# Editing an antibody Fv against a Bacteroidota cupin

The surface that the antibody covered on this cupin, a protein from Bacteroidota, was a patchwork of loops, strands and short helical stretches. Much of it came from a segment near the end of the target sequence, where histidines and acidic residues were interspersed with hydrophobic ones.

Target sequence: MESYELNEPGFFPFLIRDGWQVAKLNYIAEQHINNIQKIEVHQQTDEVFVLLKGSAVLIIADLQNEKPLFKIKSMQPLSVYNIPKGTWHNIAMEEGSEVLIVEKSNTHLHDVDYFELAPKDITNLKGEFFKS

Starting Fv: VH: QVQLTESGPGLVAPSQSLSITCTVSGFSLTSFAVHWVRQPPGKGLEWLVVISDSGDTSYNSALKSRLSISKDNSKSQVFLKMNSLQTDDTAMYYCARHNGGAYWGQGTTLTVSS VL: DIELTQSPATLSVTPGDSVSLSCRASQSVDKMLHWYQQKSHESPRLLIKYASTLASGIPSRFSGSGSGTDFTLSINSVETEDFGMYFCQQGYSEELTFGGGTKLEIK

Folding the sequences together gives this model.
């Protein structure tokens, strides 16, 4: 039996196996709504999110002609959220929040693409975020 | 704007070690992975190694025993080290931000010669 | 390793011609196949990502198609600035690999 205590800020894939991995994402300033500057997509994996502590908001984007249309979902305790492969997304986190992530192994190394948000996109994202 | 700039020694004798630095600007190394790719003169591209935003690494298995990668996030620098250089390590060395390869450095030439 | 075989090795054309470049993978890479252009003494330039998505700032005369093992880069009405090397690259596996390249040259 193995146990893990993971208190360092940021993304840490602590359990990597053939075909799957479990990671912990602890709050880091880059994940604060005021500092989000990109969205990402995985083409080979779904990405499962579980809120362990604090508050976090899942960000989904429909990206058409380099124009993202955002939808957001405030995470609830005890809920499991799946981001299907090919879906543009990010997560906005409050200080002290912790999230568990399950996905296909090593996708953070080779199966990720990014879209950098223009200032107008960031304004629109914050507009959606603060409506909810 | 996103920029990557390689710097290295230019000329190195066989059996010695290479140290090349990629200096980045316009993005944080805590948010993006950086790759090293080389191109021998007149030949194609060969992927060498990646370091992720979280610091995890993956290496070209044929070169793994001679390669290491590290980074200093606060200095916006990624470091490539290659040991036991041979003349066939002569190449242009590029760093690139992953994300579909849209951002490449200009490259730095390494010549391994006696 | 996933091997990428590009053909032809050299393609000689006149400006205005339309051409297709082939990349074949030794095993399925799904749609995780990218195309680069490299002109003499320059860094690679991304043209197409994920088999068919045109990269930002790339002229619409470039297009890509395919999935699995067989991929095509097409250039409709080649312009003089299009001559150079073209590489495919797979991002399906943890070890990224490039094809050997196709040289597009003036006839």
């Amino acid at each position: 039996m193995e146990s893990y205590e993971l208190n360092e800020p940021g993304f840490f894939p602590f359990l990597i196996r053939d075909g799957w991995q479990v990671a912990k994402l602890n709050y880091i300033a880059e994940q604060h709504i005021n500092n989000i500057q990109k969205i990402e997509v995985h083409q080979q994996t779904d990405e499962v999110f579980v809120l362990l502590k604090g508050s976090a908001v899942l960000i989904i984007a429909d990206l058409q002609n380099e124009k993202p249309l955002f939808k957001i979902k405030s995470m609830q305790p005890l809920s499991v959220y799946n981001i299907p492969k090919g879906t543009w997304h990010n997560i906005a986190m409050e200080e002290g929040s912790e999230v568990l992530i399950v996905e296909k192994s090593n996708t953070h190394l080779h199966d990720v693409d990014y879209f950098e948000l223009a200032p107008k996109d960031i304004t629109n994202l914050k507009g959606e975020f603060f409506k909810s | 704007q996103v920029q990557l700039t390689e710097s290295g020694p230019g000329l190195v004798a066989p059996s010695q070690s290479l140290s090349i630095t990629c200096t980045v600007s316009g993005f944080s190394l805590t948010s993006f992975a950086v790759h090293w790719v080389r191109q021998p003169p007149g030949k194609g591209l060969e992927w060498l190694v990646v370091i992720s935003d979280s610091g995890d690494t993956s290496y070209n298995s044929a070169l793994k025993s001679r390669l290491s990668i590290s980074k200093d996030n606060s200095k916006s620098q990624v470091f490539l080290k290659m040991n036991s250089l041979q003349t066939d390590d002569t190449a242009m060395y590029y760093c690139a931000r992953h994300n579909g390869g849209a951002y490449w450095g200009q490259g730095t030439t390494l010549t391994v010669s006696s | 390793d996933i091997e990428l075989t590009q053909s032809p090795a050299t393609l000689s054309v006149t400006p205005g011609d339309s051409v297709s470049l082939s990349c074949r993978a030794s095993q399925s890479v799904d749609k995780m196949l990218h195309w680069y252009q490299q002109k003499s003494h320059e860094s690679p330039r991304l043209l197409i990502k994920y088999a068919s998505t045109l990269a930002s700032g790339i002229p619409s005369r470039f297009s890509g198609s395919g999935s699995g093992t067989d991929f095509t880069l097409s250039i409709n009405s080649v312009e003089t600035e299009d001559f150079g090397m073209y590489f495919c690259q797979q991002g399906y596996s943890e070890e990224l690999t490039f094809g050997g390249g196709t040289k597009l040259e003036i006839k």

All structures and outcomes here were computed, with the effect of each edit judged from a predicted complex and never measured. The prefixes H: and L: mark the antibody's heavy and light chains, numbered sequentially along each, and residues without a prefix belong to the target. Each mutant was compared with the parent sequence, meaning the best design up to that point.

## Valine in place of L:Glu94

With valine in place of L:Glu94, in CDR-L3, the modelled interface improved. The glutamate had rested against Asn106 and hydrogen-bonded to it. Valine gave up that bond but stayed against Asn106 and also met Leu109 and His110, suggesting that a compact nonpolar group suited this partly hydrophobic spot. Elsewhere, the backbone of L:Gly91 gained a hydrogen bond to His110, while that of H:Ser31 lost one to Lys38. Valine entered the parent sequence.

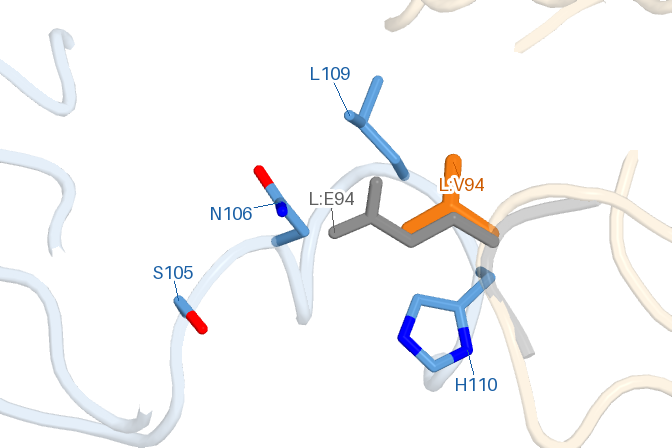
Valine in place of L:Glu94 near Asn106, Leu109 and His110, with the old side chain gray, the new one orange and target residues blue. Each close-up shows one of several predicted models, with close polar atoms joined by dashes; the description keeps to bonds found in a majority of the models.

## Serine in place of H:Asp56

Serine in place of H:Asp56, in CDR-H2, made the modelled interface deteriorate sharply. The aspartate had lain against His108 and formed a hydrogen bond with it, whereas serine only grazed Pro13, His108 and Leu109. Serine can form hydrogen bonds too, but probably lacked the reach and charge that made a carboxylate a good partner for this histidine. Aspartate stayed.

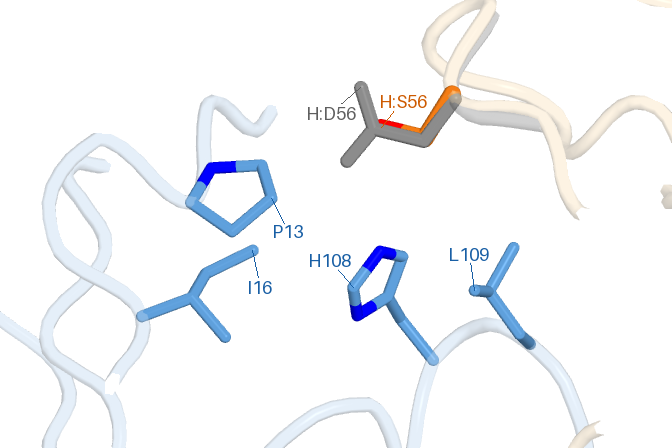
Serine in place of H:Asp56, with Pro13, His108 and Leu109.

## Tyrosine in place of L:Lys49

The modelled interface deteriorated greatly with tyrosine in place of L:Lys49. Although a framework residue, the lysine had formed a salt bridge with Asp113. The mutant could not be placed reliably on the target, so its contacts were unknown. Lost charge pairing and the bulk of the ring were both plausible causes, and lysine was retained.

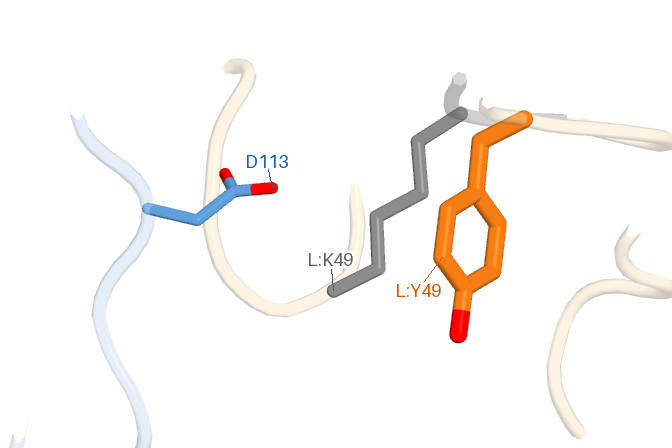
Tyrosine in place of L:Lys49, with Asp113.

## Lysine in place of H:Ser31

Lysine in place of H:Ser31, in CDR-H1, caused the modelled interface to deteriorate severely. The serine had hydrogen-bonded to Glu30, and the mutant yielded no trustworthy arrangement of the complex. A lysine might seem a natural partner for that glutamate, but its long, positive side chain may have been crowded or repelled by nearby Lys38. The parent sequence kept serine.

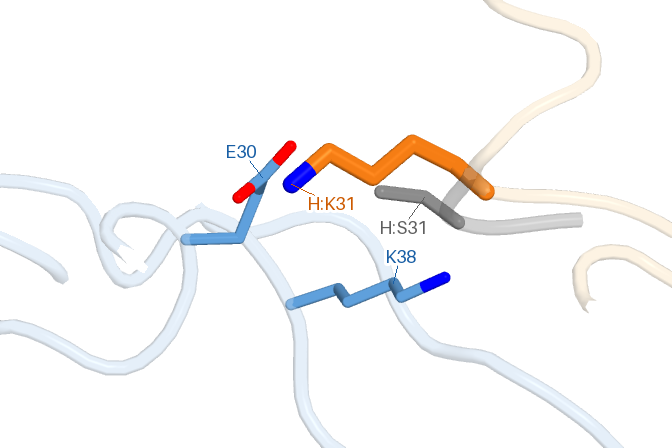
Lysine in place of H:Ser31, with Glu30 and Lys38.

## Glycine in place of H:His98

When glycine stood in place of H:His98, in CDR-H3, the modelled interface deteriorated. The histidine had leaned against His110 and made a hydrogen bond to the backbone of Leu109. Glycine held no lasting contact with the target, and the return of the H:Ser31 backbone bond to Lys38 did not compensate. The ring apparently supplied both shape and a polar anchor, and it remained.

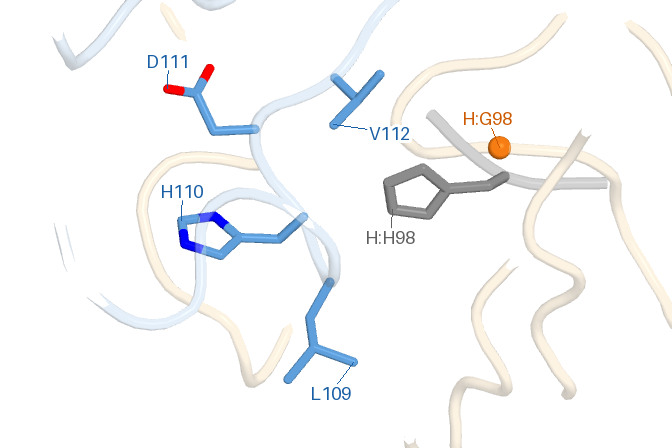
Glycine in place of H:His98, with the target stretch from Leu109 to Val112.

## Methionine in place of H:Ser54

Methionine in place of H:Ser54, in CDR-H2, left the modelled interface greatly deteriorated. Both side chains sat against Phe11, so the larger one found no new partner. H:Phe32 lost its contact with Lys38, while hydrogen bonds appeared from the H:Ser31 backbone to Lys38 and from L:Ser56 to Glu66. These mixed shifts did not explain so large a decline, though space may have been tight. The edit was dropped.

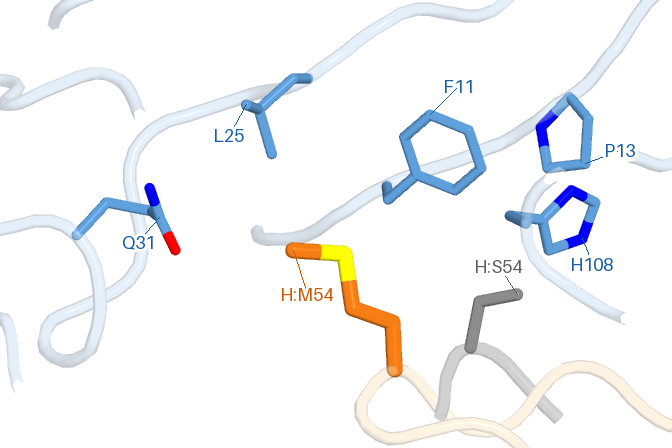
Methionine in place of H:Ser54, with Phe11, Pro13 and His108 among the target residues.

## Histidine in place of H:Arg97

With histidine in place of H:Arg97, in CDR-H3, the modelled interface deteriorated. Arginine had formed a salt bridge with Glu116, but histidine made no consistent contact with the target. Being shorter and mostly uncharged at neutral pH, it presumably could not stand in for arginine, which was kept.

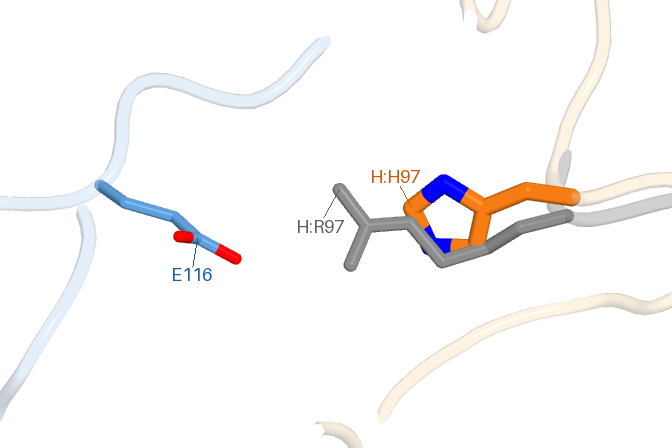
Histidine in place of H:Arg97, with Glu116.

## Methionine in place of H:Phe32 and tyrosine in place of H:Asp53

This mutant combined methionine in place of H:Phe32 with tyrosine in place of H:Asp53, and its modelled interface deteriorated. In CDR-H1, methionine preserved the phenylalanine's contacts with Lys38 and Tyr114. In CDR-H2, the aspartate had only brushed Tyr114, while tyrosine settled against Phe11 and His108. H:His98 also gained a hydrogen bond to the Val112 backbone. The added contacts did not account for the decline, and neither edit could be blamed individually. Both were discarded.

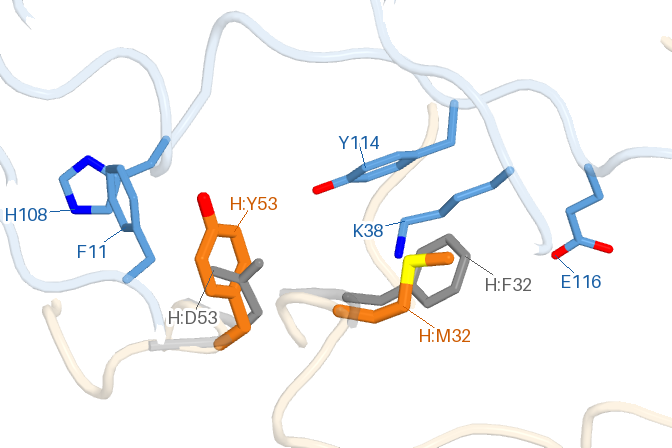
Methionine in place of H:Phe32 and tyrosine in place of H:Asp53, with Phe11, Lys38, His108 and Tyr114.

## Glycine in place of H:Val50

The modelled interface deteriorated with glycine in place of H:Val50, in CDR-H2. Each residue had only a faint contact with Leu109, but the surroundings rearranged. H:His35 bonded to the Leu109 backbone, and H:Ser52 moved against His108 and Leu109. Meanwhile, the hydrogen bonds from H:Asp56 to His108 and from L:Gly91 to His110 vanished, as did the contact of L:Val94 with Leu109. H:Val50 probably supported its neighbours' geometry, and it stayed.

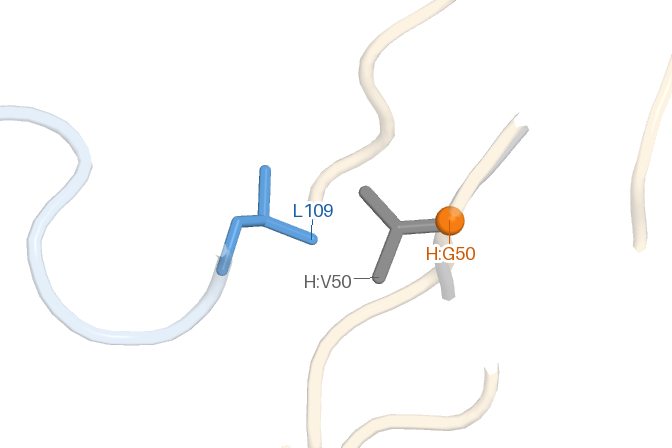
Glycine in place of H:Val50, with Leu109.

## Serine in place of H:Asp56 and isoleucine in place of L:Val94

Pairing serine in place of H:Asp56 with isoleucine in place of L:Val94 made the modelled interface deteriorate steeply. In the parent sequence, the aspartate engaged His108 and the valine met Asn106, Leu109 and His110. No dependable complex emerged for the mutant. Because the serine edit had been very damaging alone, this result said little about isoleucine. Neither was carried forward.

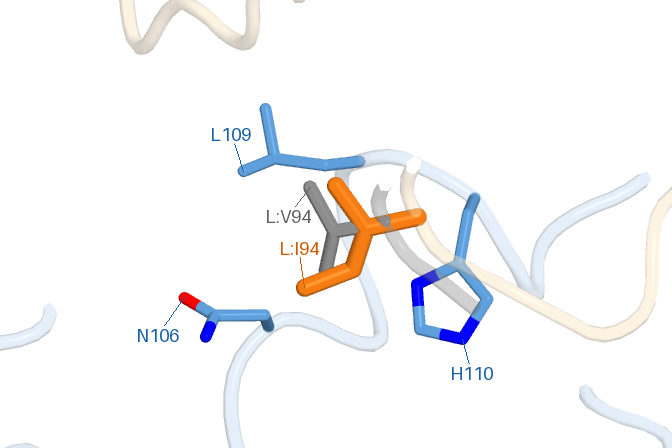
Isoleucine in place of L:Val94, with Asn106, Leu109 and His110.

## Arginine in place of L:Ser56

Arginine in place of L:Ser56, in CDR-L2, left the modelled interface essentially unchanged. Serine had merely skimmed Glu66, and arginine formed a salt bridge with it. An ion pair exposed to water often gains little, which may have been the case here. The parent sequence retained serine.

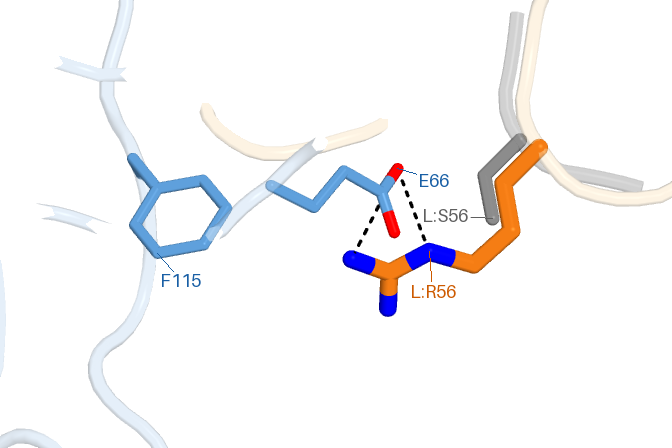
Arginine in place of L:Ser56, with Glu66 and Phe115.

## Leucine in place of H:Gly100

The modelled interface improved with leucine in place of H:Gly100, in CDR-H3. Neither residue kept in touch with the target, but nearby H:His98 now lay against Val112 and hydrogen-bonded to its backbone. Leucine allows the backbone less freedom than glycine and may have steadied the loop, an indirect effect that the contacts could only suggest. It joined the parent sequence.

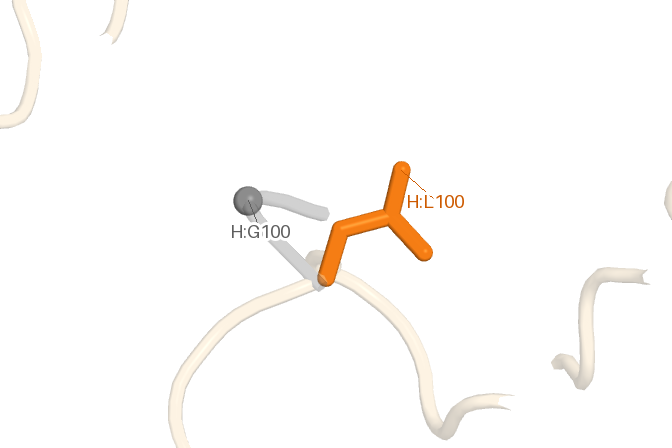
Leucine in place of H:Gly100, with no target residue near enough to be drawn.

## Leucine in place of H:Ala33 and phenylalanine in place of L:Lys31

Together, leucine in place of H:Ala33 and phenylalanine in place of L:Lys31 improved the modelled interface. Neither original residue had made a persistent contact with the target. The leucine, in CDR-H1, reached Leu109, and the phenylalanine, in CDR-L1, lay against Gln43, although L:Tyr92 no longer nestled against Gln44. Both new side chains plausibly buried more surface, but their contributions could not be separated. Both were carried forward.

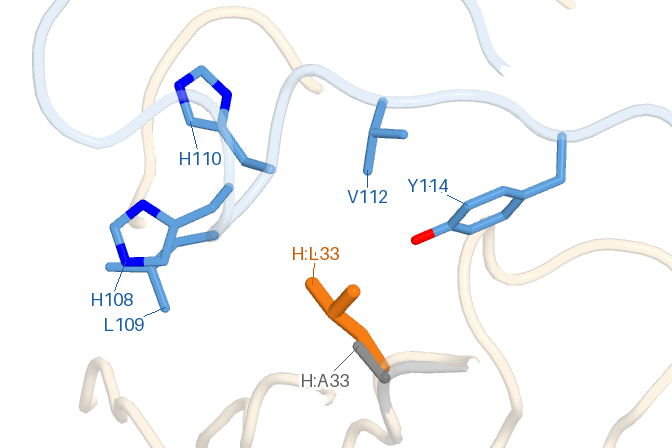
Leucine in place of H:Ala33, with His108, Leu109, His110, Val112 and Tyr114.

## Aspartate in place of H:Ser52

Aspartate in place of H:Ser52, in CDR-H2, made the modelled interface deteriorate heavily. Serine had lightly touched His108 and Leu109, whereas aspartate pressed against Leu109, and H:Leu33 picked up a contact with Tyr114. Burying a carboxylate beside a leucine, close to the acidic H:Asp53 and H:Asp56, was probably costly. Serine was kept.

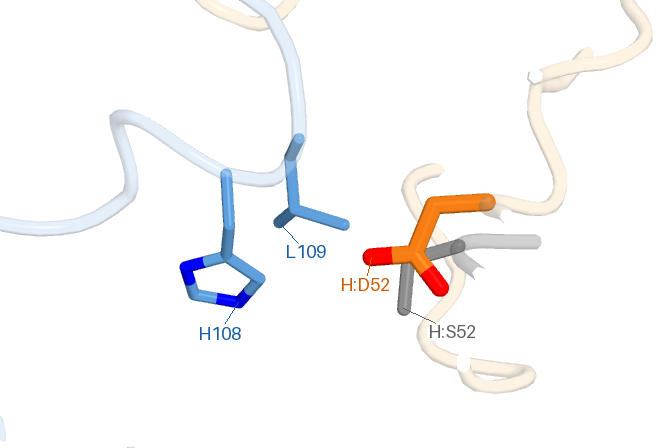
Aspartate in place of H:Ser52, with His108 and Leu109.

## The resulting design

The best design carried L:Val94, H:Leu100, H:Leu33 and L:Phe31. Its modelled interface was confidently predicted and greatly improved over the start.

Final Fv: VH: QVQLTESGPGLVAPSQSLSITCTVSGFSLTSFLVHWVRQPPGKGLEWLVVISDSGDTSYNSALKSRLSISKDNSKSQVFLKMNSLQTDDTAMYYCARHNLGAYWGQGTTLTVSS VL: DIELTQSPATLSVTPGDSVSLSCRASQSVDFMLHWYQQKSHESPRLLIKYASTLASGIPSRFSGSGSGTDFTLSINSVETEDFGMYFCQQGYSVELTFGGGTKLEIK

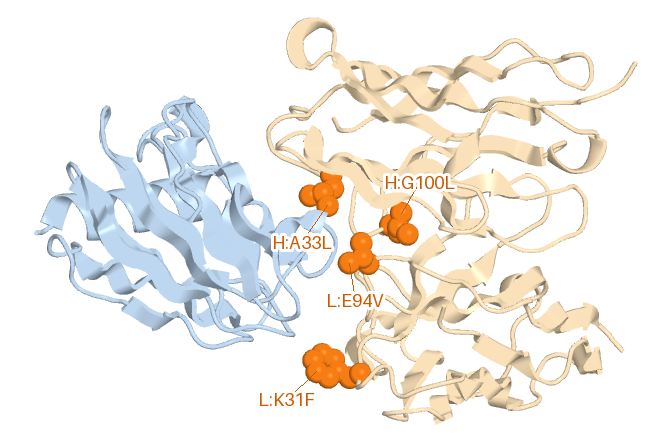
The whole final complex, with the target pale blue, the binder pale orange and side chains that differ from the start as orange spheres.

## What the predictions favored

The predictions favored nonpolar side chains around Leu109, supplied by L:Val94 and H:Leu33, with polar anchors nearby: the H:Asp56 carboxylate at His108, the H:His98 ring at His110 and Val112, and the long, positive H:Arg97 at Glu116. They also preferred the small H:Ser31 hydroxyl at Glu30, and lysine over tyrosine at L:49, although its salt bridge to Asp113 was not seen in the final model. There, H:Asn99 and L:Tyr50 bonded to Asp113, while the rings of H:Phe32 and L:Phe31 covered Tyr114 and Gln43, respectively.

The changes to avoid, according to the predictions, were shortening the anchors, pressing a negative charge against Leu109, and putting long side chains at H:31 or H:54. Glycine fared worse than valine at H:50 and leucine at H:100, so residues that shaped the binding surface appeared to matter even with little or no contact of their own.